Biochemist: What surface does this nanobody cover on 7,8-dihydroneopterin aldolase from Bacteroidota?

Target: MAKHTIEVNGIKCYSFHGCLVEEEKIGGHYTVNVSIVTNFEKSFKSDELKDTVDYVSINAIVKSEMDIRSKLIEHVGHRIIKRLKQEIKGIQSSKVKIIKHTPPIGGDVDDVAIIIEE

Starting nanobody: DVQLVESGGGLVQAGGSLGLSCAASGTTIRNNYVGWYRQAPGKQREMVATSTPDGETYYADSAKGRFTISRDNAKNTVYLQMNSLKPEDTAVYYCNYVKILSSTNADVYWGQGTQVTVSS

Predicted complex (target, then binder):
Amino acid sequence: MAKHTIEVNGIKCYSFHGCLVEEEKIGGHYTVNVSIVTNFEKSFKSDELKDTVDYVSINAIVKSEMDIRSKLIEHVGHRIIKRLKQEIKGIQSSKVKIIKHTPPIGGDVDDVAIIIEE
Amino acid sequence: DVQLVESGGGLVQAGGSLGLSCAASGTTIRNNYVGWYRQAPGKQREMVATSTPDGETYYADSAKGRFTISRDNAKNTVYLQMNSLKPEDTAVYYCNYVKILSSTNADVYWGQGTQVTVSS
């Protein structure tokens, strides 16, 4: 019943997501935050690198998937969640927030974000 | 500066095997994340196999049991052994290298791709 959380916040990406030609050609700034509920119990006892927080994999998954353009950031978020489930052992739940800075949606909007939790 | 060069692609009959390699220069793959992606015509590039710095490997469902990723840190090279190939494996295969800079920052590199065509 142990619940432990890994958070990797502030993964900075320059990516080309979106439906507009400008988005595809010029790109934009994104921030991705990942939260994983899991069990660190082995790591507490072993103090072994292989048993520690797998933030390297989280970072790599996010960066690689964000480097593959999608029209919808929800689609990228789904790809990231799928890869996390596949590569992070012992996931009880996971949450991905993708923040698109200065979105091209009329008005004075700082960012638009999606959150996918499973 | 960093360059990844894939080789080993080609035409092969269904059921056959093919070995891909990716030679890295301008960087070392030791202690960094590597992988293989593929992109079929009209489809999005997708992960096929990955290898973590600590030597763990992961595979897409479509590749499990048929494909094996490995690396040779001394030769600075990543491999993908593909067995029991199917026509749906036809794609351009890309080497993926993620150079870890910090817990939240990394640089992503891709090779130019190598074509794999599986005929029925």
């Amino acid at each position: 019943m142990a619940k432990h959380t890994i958070e990797v916040n502030g993964i900075k990406c320059y990516s080309f997501h979106g439906c507009l030609v400008e988005e595809e050609k010029i790109g934009g700034h994104y921030t991705v935050n990942v939260s994983i509920v899991t069990n660190f119990e082995k790591s507490f006892k072993s103090d072994e690198l292989k048993d520690t927080v797998d933030y390297v994999s989280i970072n790599a998954i996010v960066k690689s998937e964000m480097d593959i353009r999608s029209k919808l950031i929800e689609h990228v978020g789904h790809r990231i969640i799928k890869r996390l489930k596949q590569e992070i052992k012992g996931i009880q739940s996971s949450k991905v927030k993708i923040i698109k800075h200065t979105p091209p949606i009329g008005g004075d909007v700082d960012d638009v974000a999606i959150i996918i939790e499973e | 500066d960093v360059q990844l060069v894939e080789s080993g692609g080609g035409l092969v009959q269904a059921g056959g095997s093919l070995g891909l390699s990716c030679a890295a220069s301008g960087t070392t793959i030791r202690n960094n994340y590597v992988g293989w992606y593929r992109q079929a015509p009209g489809k999005q590039r997708e992960m096929v196999a990955t290898s973590t710095p600590d030597g763990e490997t992961y595979y897409a469902d479509s590749a499990k049991g048929r494909f094996t990723i490995s690396r040779d840190n001394a030769k600075n090279t990543v491999y993908l052994q593909m067995n029991s190939l199917k026509p749906e494996d036809t794609a351009v295969y890309y080497c993926n290298y993620v150079k870890i800079l910090s817990s939240t920052n990394a640089d992503v590199y891709w090779g130019q791709g190598t074509q794999v065509t599986v005929s029925s």

Structural biologist: A mostly helical patch spanning target D54 to S70 and H75 to K89, met by both CDR loops and framework. Numbering is sequential along each chain, without an antibody scheme. The structures and the direction of every binding change are computed, with no measurement to confirm them.

Biochemist: How does the first candidate, V98T with S102N in CDR3, fare?

Structural biologist: V98 rests on target A60, and the S102 backbone hydrogen-bonds to target N59. Predicted affinity falls sharply. No reliable pose emerges, but threonine's hydroxyl may suit that nonpolar contact poorly.

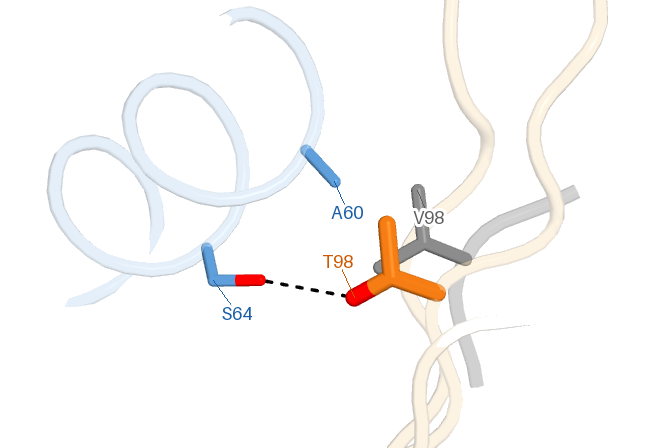
V98T near target A60 and S64, with the old side chain gray, the new one orange and target residues blue. Throughout, dashed lines are the polar contacts of just the one model drawn; some don't hold up in repeat predictions, and the text doesn't count them.

Biochemist: What about T52S and D54E in the binder's CDR2?

Structural biologist: T52 grazes target S57, while binder D54 has no steady partner. The candidate ranks worse. Its placement is uncertain, and those sparse contacts don't explain why.

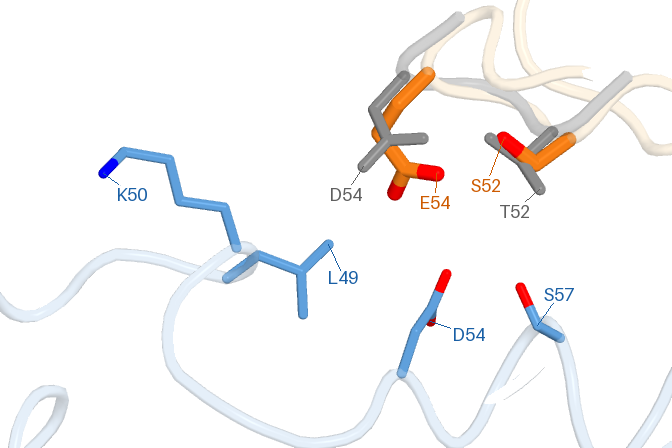
Binder D54E and T52S near target L49, K50, D54 and S57.

Biochemist: And T50N with E56K?

Structural biologist: T50 brushes target R83 and E87, and E56 forms a salt bridge with target K89. This pair is far inferior by the score. There is no dependable pose, though the two lysines might repel.

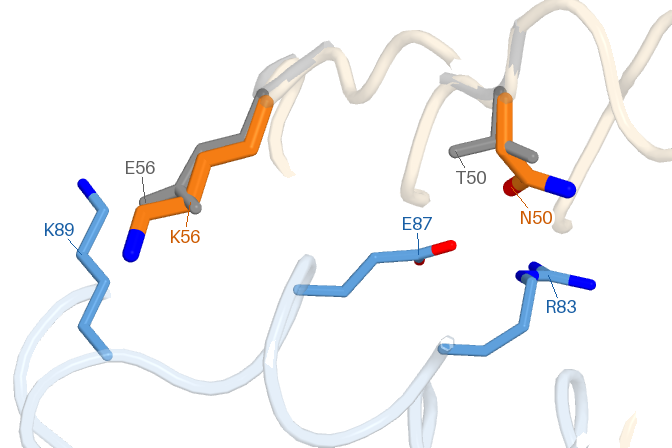
T50N and E56K overlaid on the starting pose, near target R83, E87 and K89.

Biochemist: Suppose E56G comes with T104F?

Structural biologist: E56 has that salt bridge, while T104 skims target V8 through K12 and N59. The swaps are expected to reduce affinity greatly. New contacts are unresolved, but glycine removes the charge and phenylalanine may be too bulky.

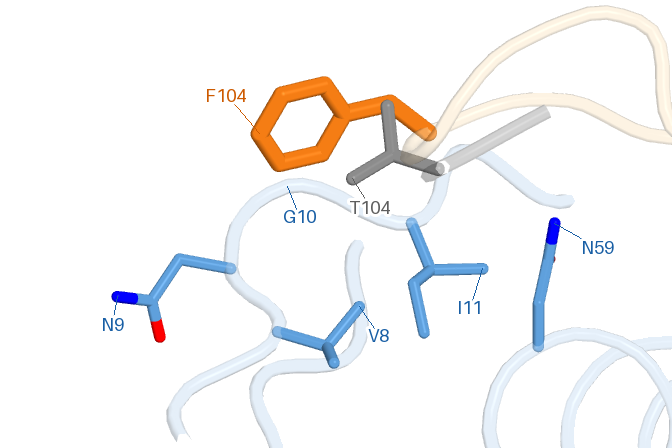
T104F overlaid on the starting pose, near target V8 to I11 and N59.

Biochemist: What do V98M and T104M do?

Structural biologist: They replace the valine against target A60 and that same lightly touching threonine. The candidate ranks far worse. No clear pose results; perhaps these sites need short side chains.

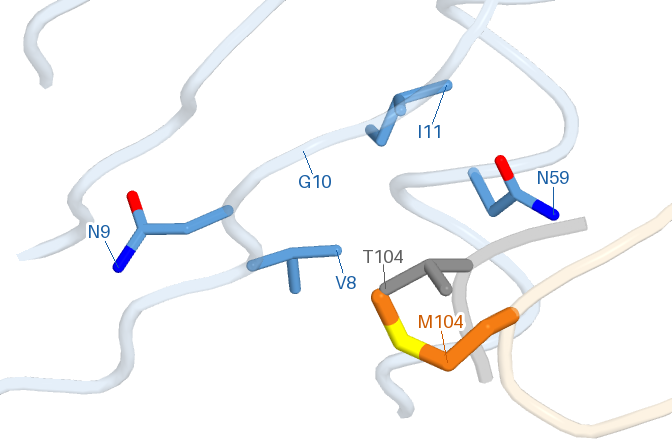
T104M near target V8 to I11 and N59.

Biochemist: And E56Y with I100V?

Structural biologist: E56 pairs with target K89, and I100 lies against target V56. Predicted affinity falls steeply. The geometry is uncertain, but lost charge or reduced hydrophobic contact could be responsible.

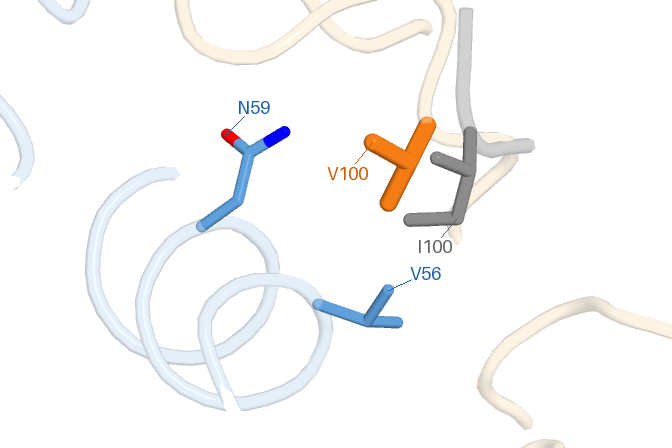
I100V overlaid on the starting pose, near target V56 and N59.

Biochemist: What happens with T52Y and P53R in CDR2?

Structural biologist: T52 hardly reaches target S57, and P53 sits against target V56. This candidate ranks better than the start and becomes the current lead. Y52 hydrogen-bonds to target D54 and leans on V56, while R53 forms a salt bridge with the same aspartate. Longer side chains probably bring that carboxylate within reach, though neither swap can be credited alone.

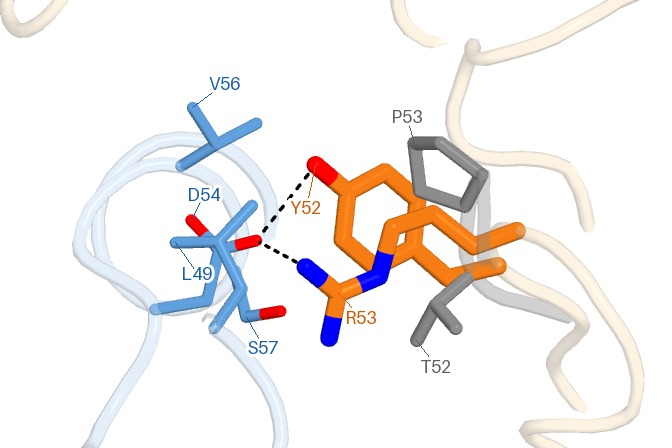
T52Y and P53R near target L49, D54, V56 and S57.

Biochemist: On that lead, what about S103E and A106V in CDR3?

Structural biologist: S103 touches target Y55 and bonds through its backbone to target N59. A106 meets target K63 through packing and a backbone hydrogen bond. Predicted affinity rises greatly, so both swaps join the current lead.

E103 hydrogen-bonds to target Y55, whose hydroxyl suits a carboxylate. V106 keeps the K63 contacts and also presses on target N59, plausibly filling space that alanine leaves open. Elsewhere, binder Y33 trades hydrogen bonds with target R83 and E87 for bonds to S57 and contact with V56, and binder Y52 releases target D54. Some of the benefit may come from this resettling.

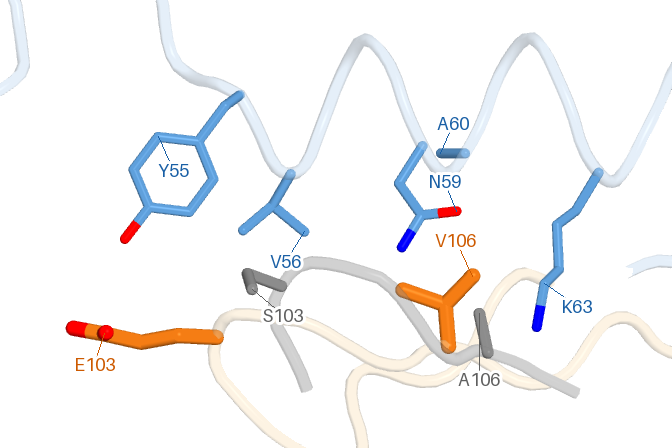
S103E and A106V near target Y55, V56, N59, A60 and K63.

Biochemist: How do N96S and T104I compare with that?

Structural biologist: N96 now only grazes target S64, and the T104 backbone bonds to target N59. By the score, they are far inferior. No trustworthy pose emerges; losing threonine's hydroxyl or shortening N96 might unsettle CDR3.

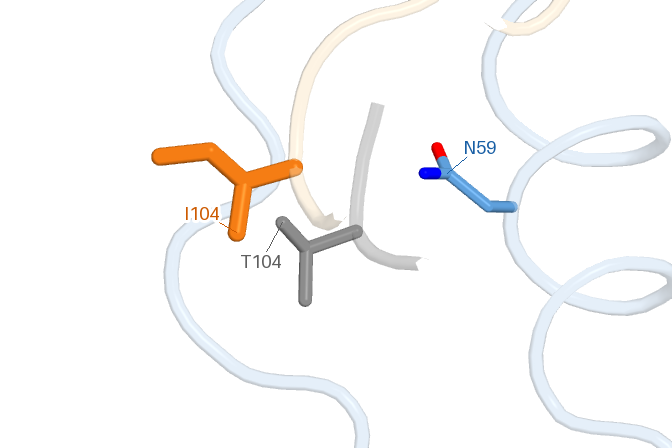
T104I overlaid on the lead's pose, near target N59.

Biochemist: And N96P with N105Q?

Structural biologist: Both asparagines make faint contacts, N96 with target S64 and N105 with target N59 and K63. The pair ranks far worse. Its placement is unclear, but proline could distort the backbone at the base of CDR3.

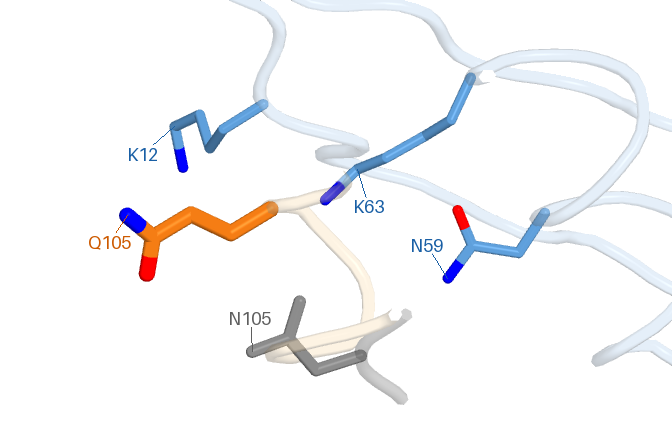
N105Q overlaid on the lead's pose, near target K12, N59 and K63.

Biochemist: What about R53P with Y58N?

Structural biologist: R53 pairs with target D54 and touches V56. Y58 lies on target E87 and hydrogen-bonds to its backbone. These swaps are expected to reduce affinity. P53 has no steady partner, and binder Y52 leaves target S57. N58 still touches E87, and both it and the binder's Y59 backbone bond to target Q86, apparently too little to offset the lost salt bridge and aromatic ring.

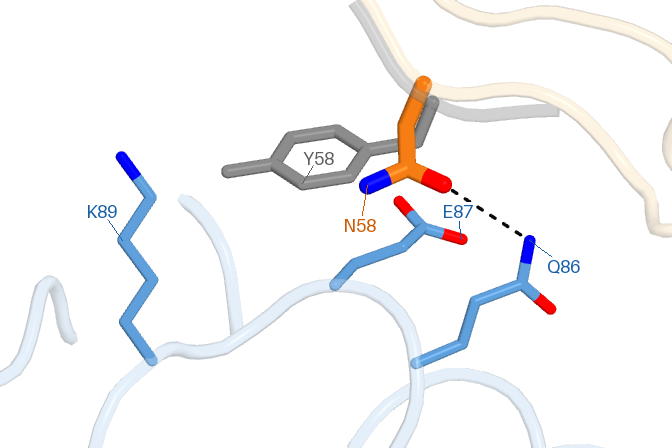
Y58N near target Q86, E87 and K89.

Biochemist: How about Y52R and V108P?

Structural biologist: In the current lead, Y52 rests on target S57 and E87, hydrogen-bonding to the latter, and V108 covers target K63 and S64. Predicted affinity falls a long way. R52 bonds to the E87 backbone, P108 retains only K63, and binder W110 shifts from target I68 to S64. Lost packing at either site may be the cost.

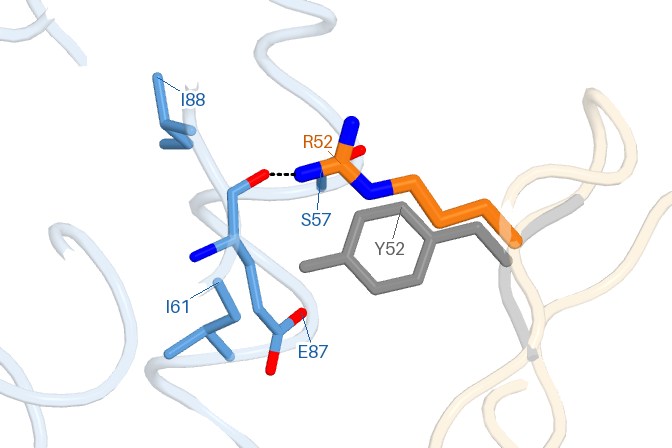
Y52R near target S57, I61, E87 and I88.

Biochemist: And Y52Q with Y58N?

Structural biologist: Both tyrosines lie against target E87 and bond to it. The candidate is inferior by the score. Q52 bonds to target S57 and the E87 backbone, N58 touches E87 without bonding, and binder T50 gains packing and a bond there. Polar contacts seem an incomplete substitute for the rings' broad surfaces.

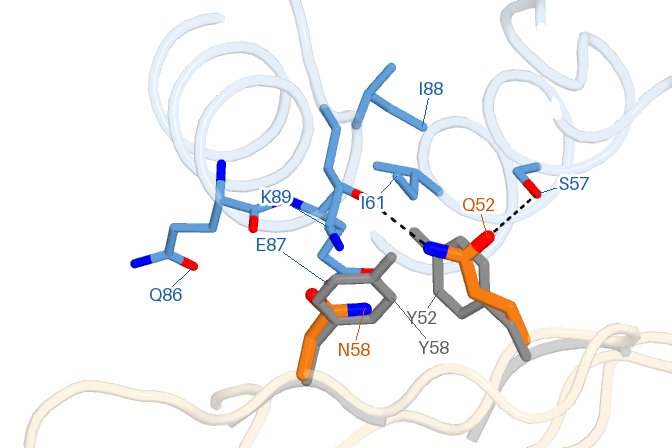
Y52Q and Y58N near target S57, I61 and Q86 to K89.

Biochemist: What comes of E103N and V108H?

Structural biologist: E103 bonds to target Y55, and V108 sits on target K63 and S64. A large reduction in affinity is expected. Without a reliable pose, I can only suggest that asparagine falls short of Y55 or histidine crowds the helix.

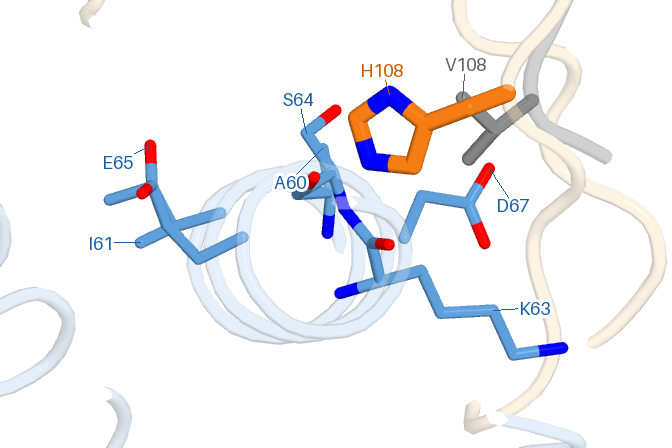
V108H overlaid on the lead's pose, near target A60, K63, S64 and D67.

Biochemist: And I100N with V106A?

Structural biologist: I100 contacts target V56, while V106 contacts target N59 and K63. This ranks far worse. New contacts are uncertain, but both swaps remove hydrophobic surface that probably seats CDR3 on the helix.

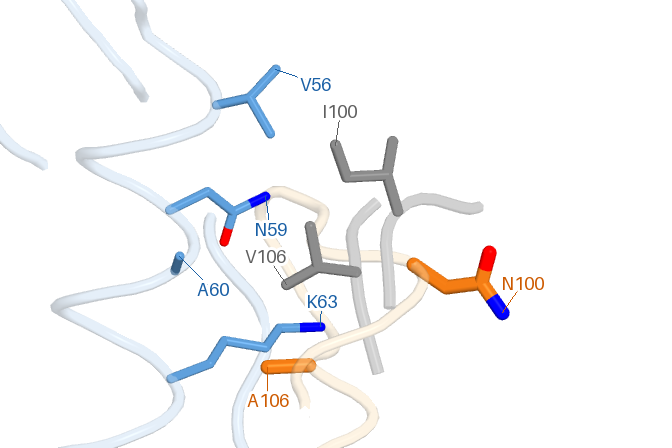
I100N and V106A overlaid on the lead's pose, near target V56, N59, A60 and K63.

Biochemist: What about E103V with T104S?

Structural biologist: E103 bonds to target Y55, and the T104 backbone to target N59. Predicted affinity falls heavily. The pose is unresolved, but valine cannot make glutamate's hydrogen bond, and serine might loosen the loop.

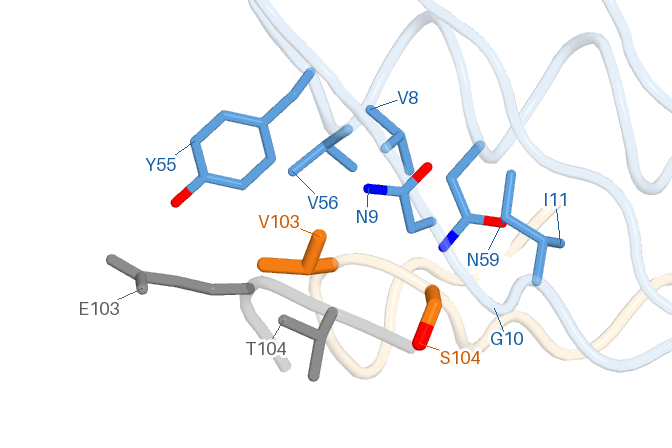
E103V and T104S overlaid on the lead's pose, near target V8 to I11, Y55, V56 and N59.

Biochemist: And R53K with N105E?

Structural biologist: R53 engages target D54 and V56, while N105 brushes target N59 and K63. The candidate ranks far worse. K53 keeps the salt bridge, and E105 only grazes N59. Binder Y52 regains target D54 but leaves S57, and binder Y33 loses target V56 and its bond to the S57 backbone. Preserving the charge pair seems insufficient when nearby packing loosens, though either swap could be the cause.

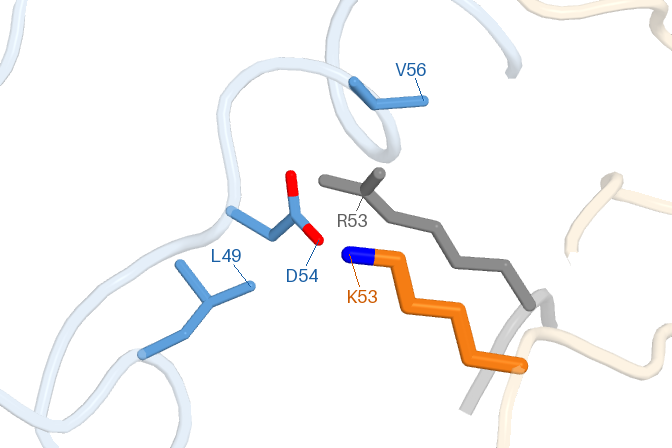
R53K near target L49, D54 and V56.

Biochemist: Which design comes out best overall?

Structural biologist: The one carrying T52Y, P53R, S103E and A106V. It ranks far better than the start, with a confidently predicted interface.

Final nanobody: DVQLVESGGGLVQAGGSLGLSCAASGTTIRNNYVGWYRQAPGKQREMVATSYRDGETYYADSAKGRFTISRDNAKNTVYLQMNSLKPEDTAVYYCNYVKILSETNVDVYWGQGTQVTVSS

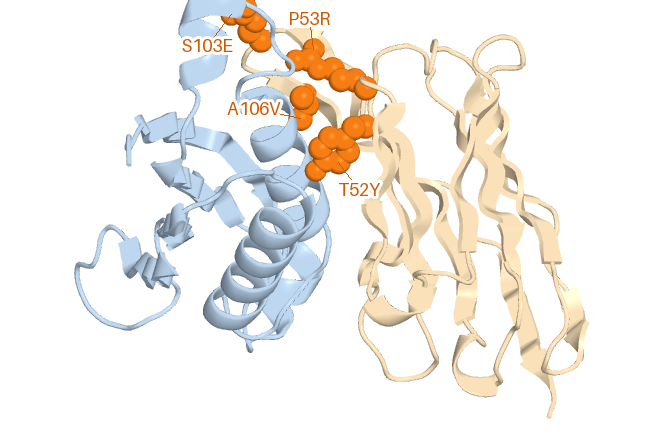
The final complex, with the target pale blue, the binder pale orange and side chains that differ from the start as orange spheres.

Biochemist: So what does this target want from a binder?

Structural biologist: In CDR2, the predictions favor arginine at 53 facing target D54, and tyrosines at 52 and 58 around target E87. In CDR3, they favor glutamate at 103 for target Y55, plus branched hydrophobics, V98, I100, V106 and V108, along the target helix from V56 to S64, which binder Y33 also grips. Framework Y37, Q44, R45 and W110 surround target I68, although no swap tests them.

They disfavor replacing those CDR2 rings with polar side chains, shrinking the CDR3 hydrophobics or making them polar, and introducing proline. Every candidate altering binder E56, N96, T104 or N105 also ranks far worse, so even lightly engaged positions deserve caution. Because all the swaps come in pairs, each single-position preference remains an inference.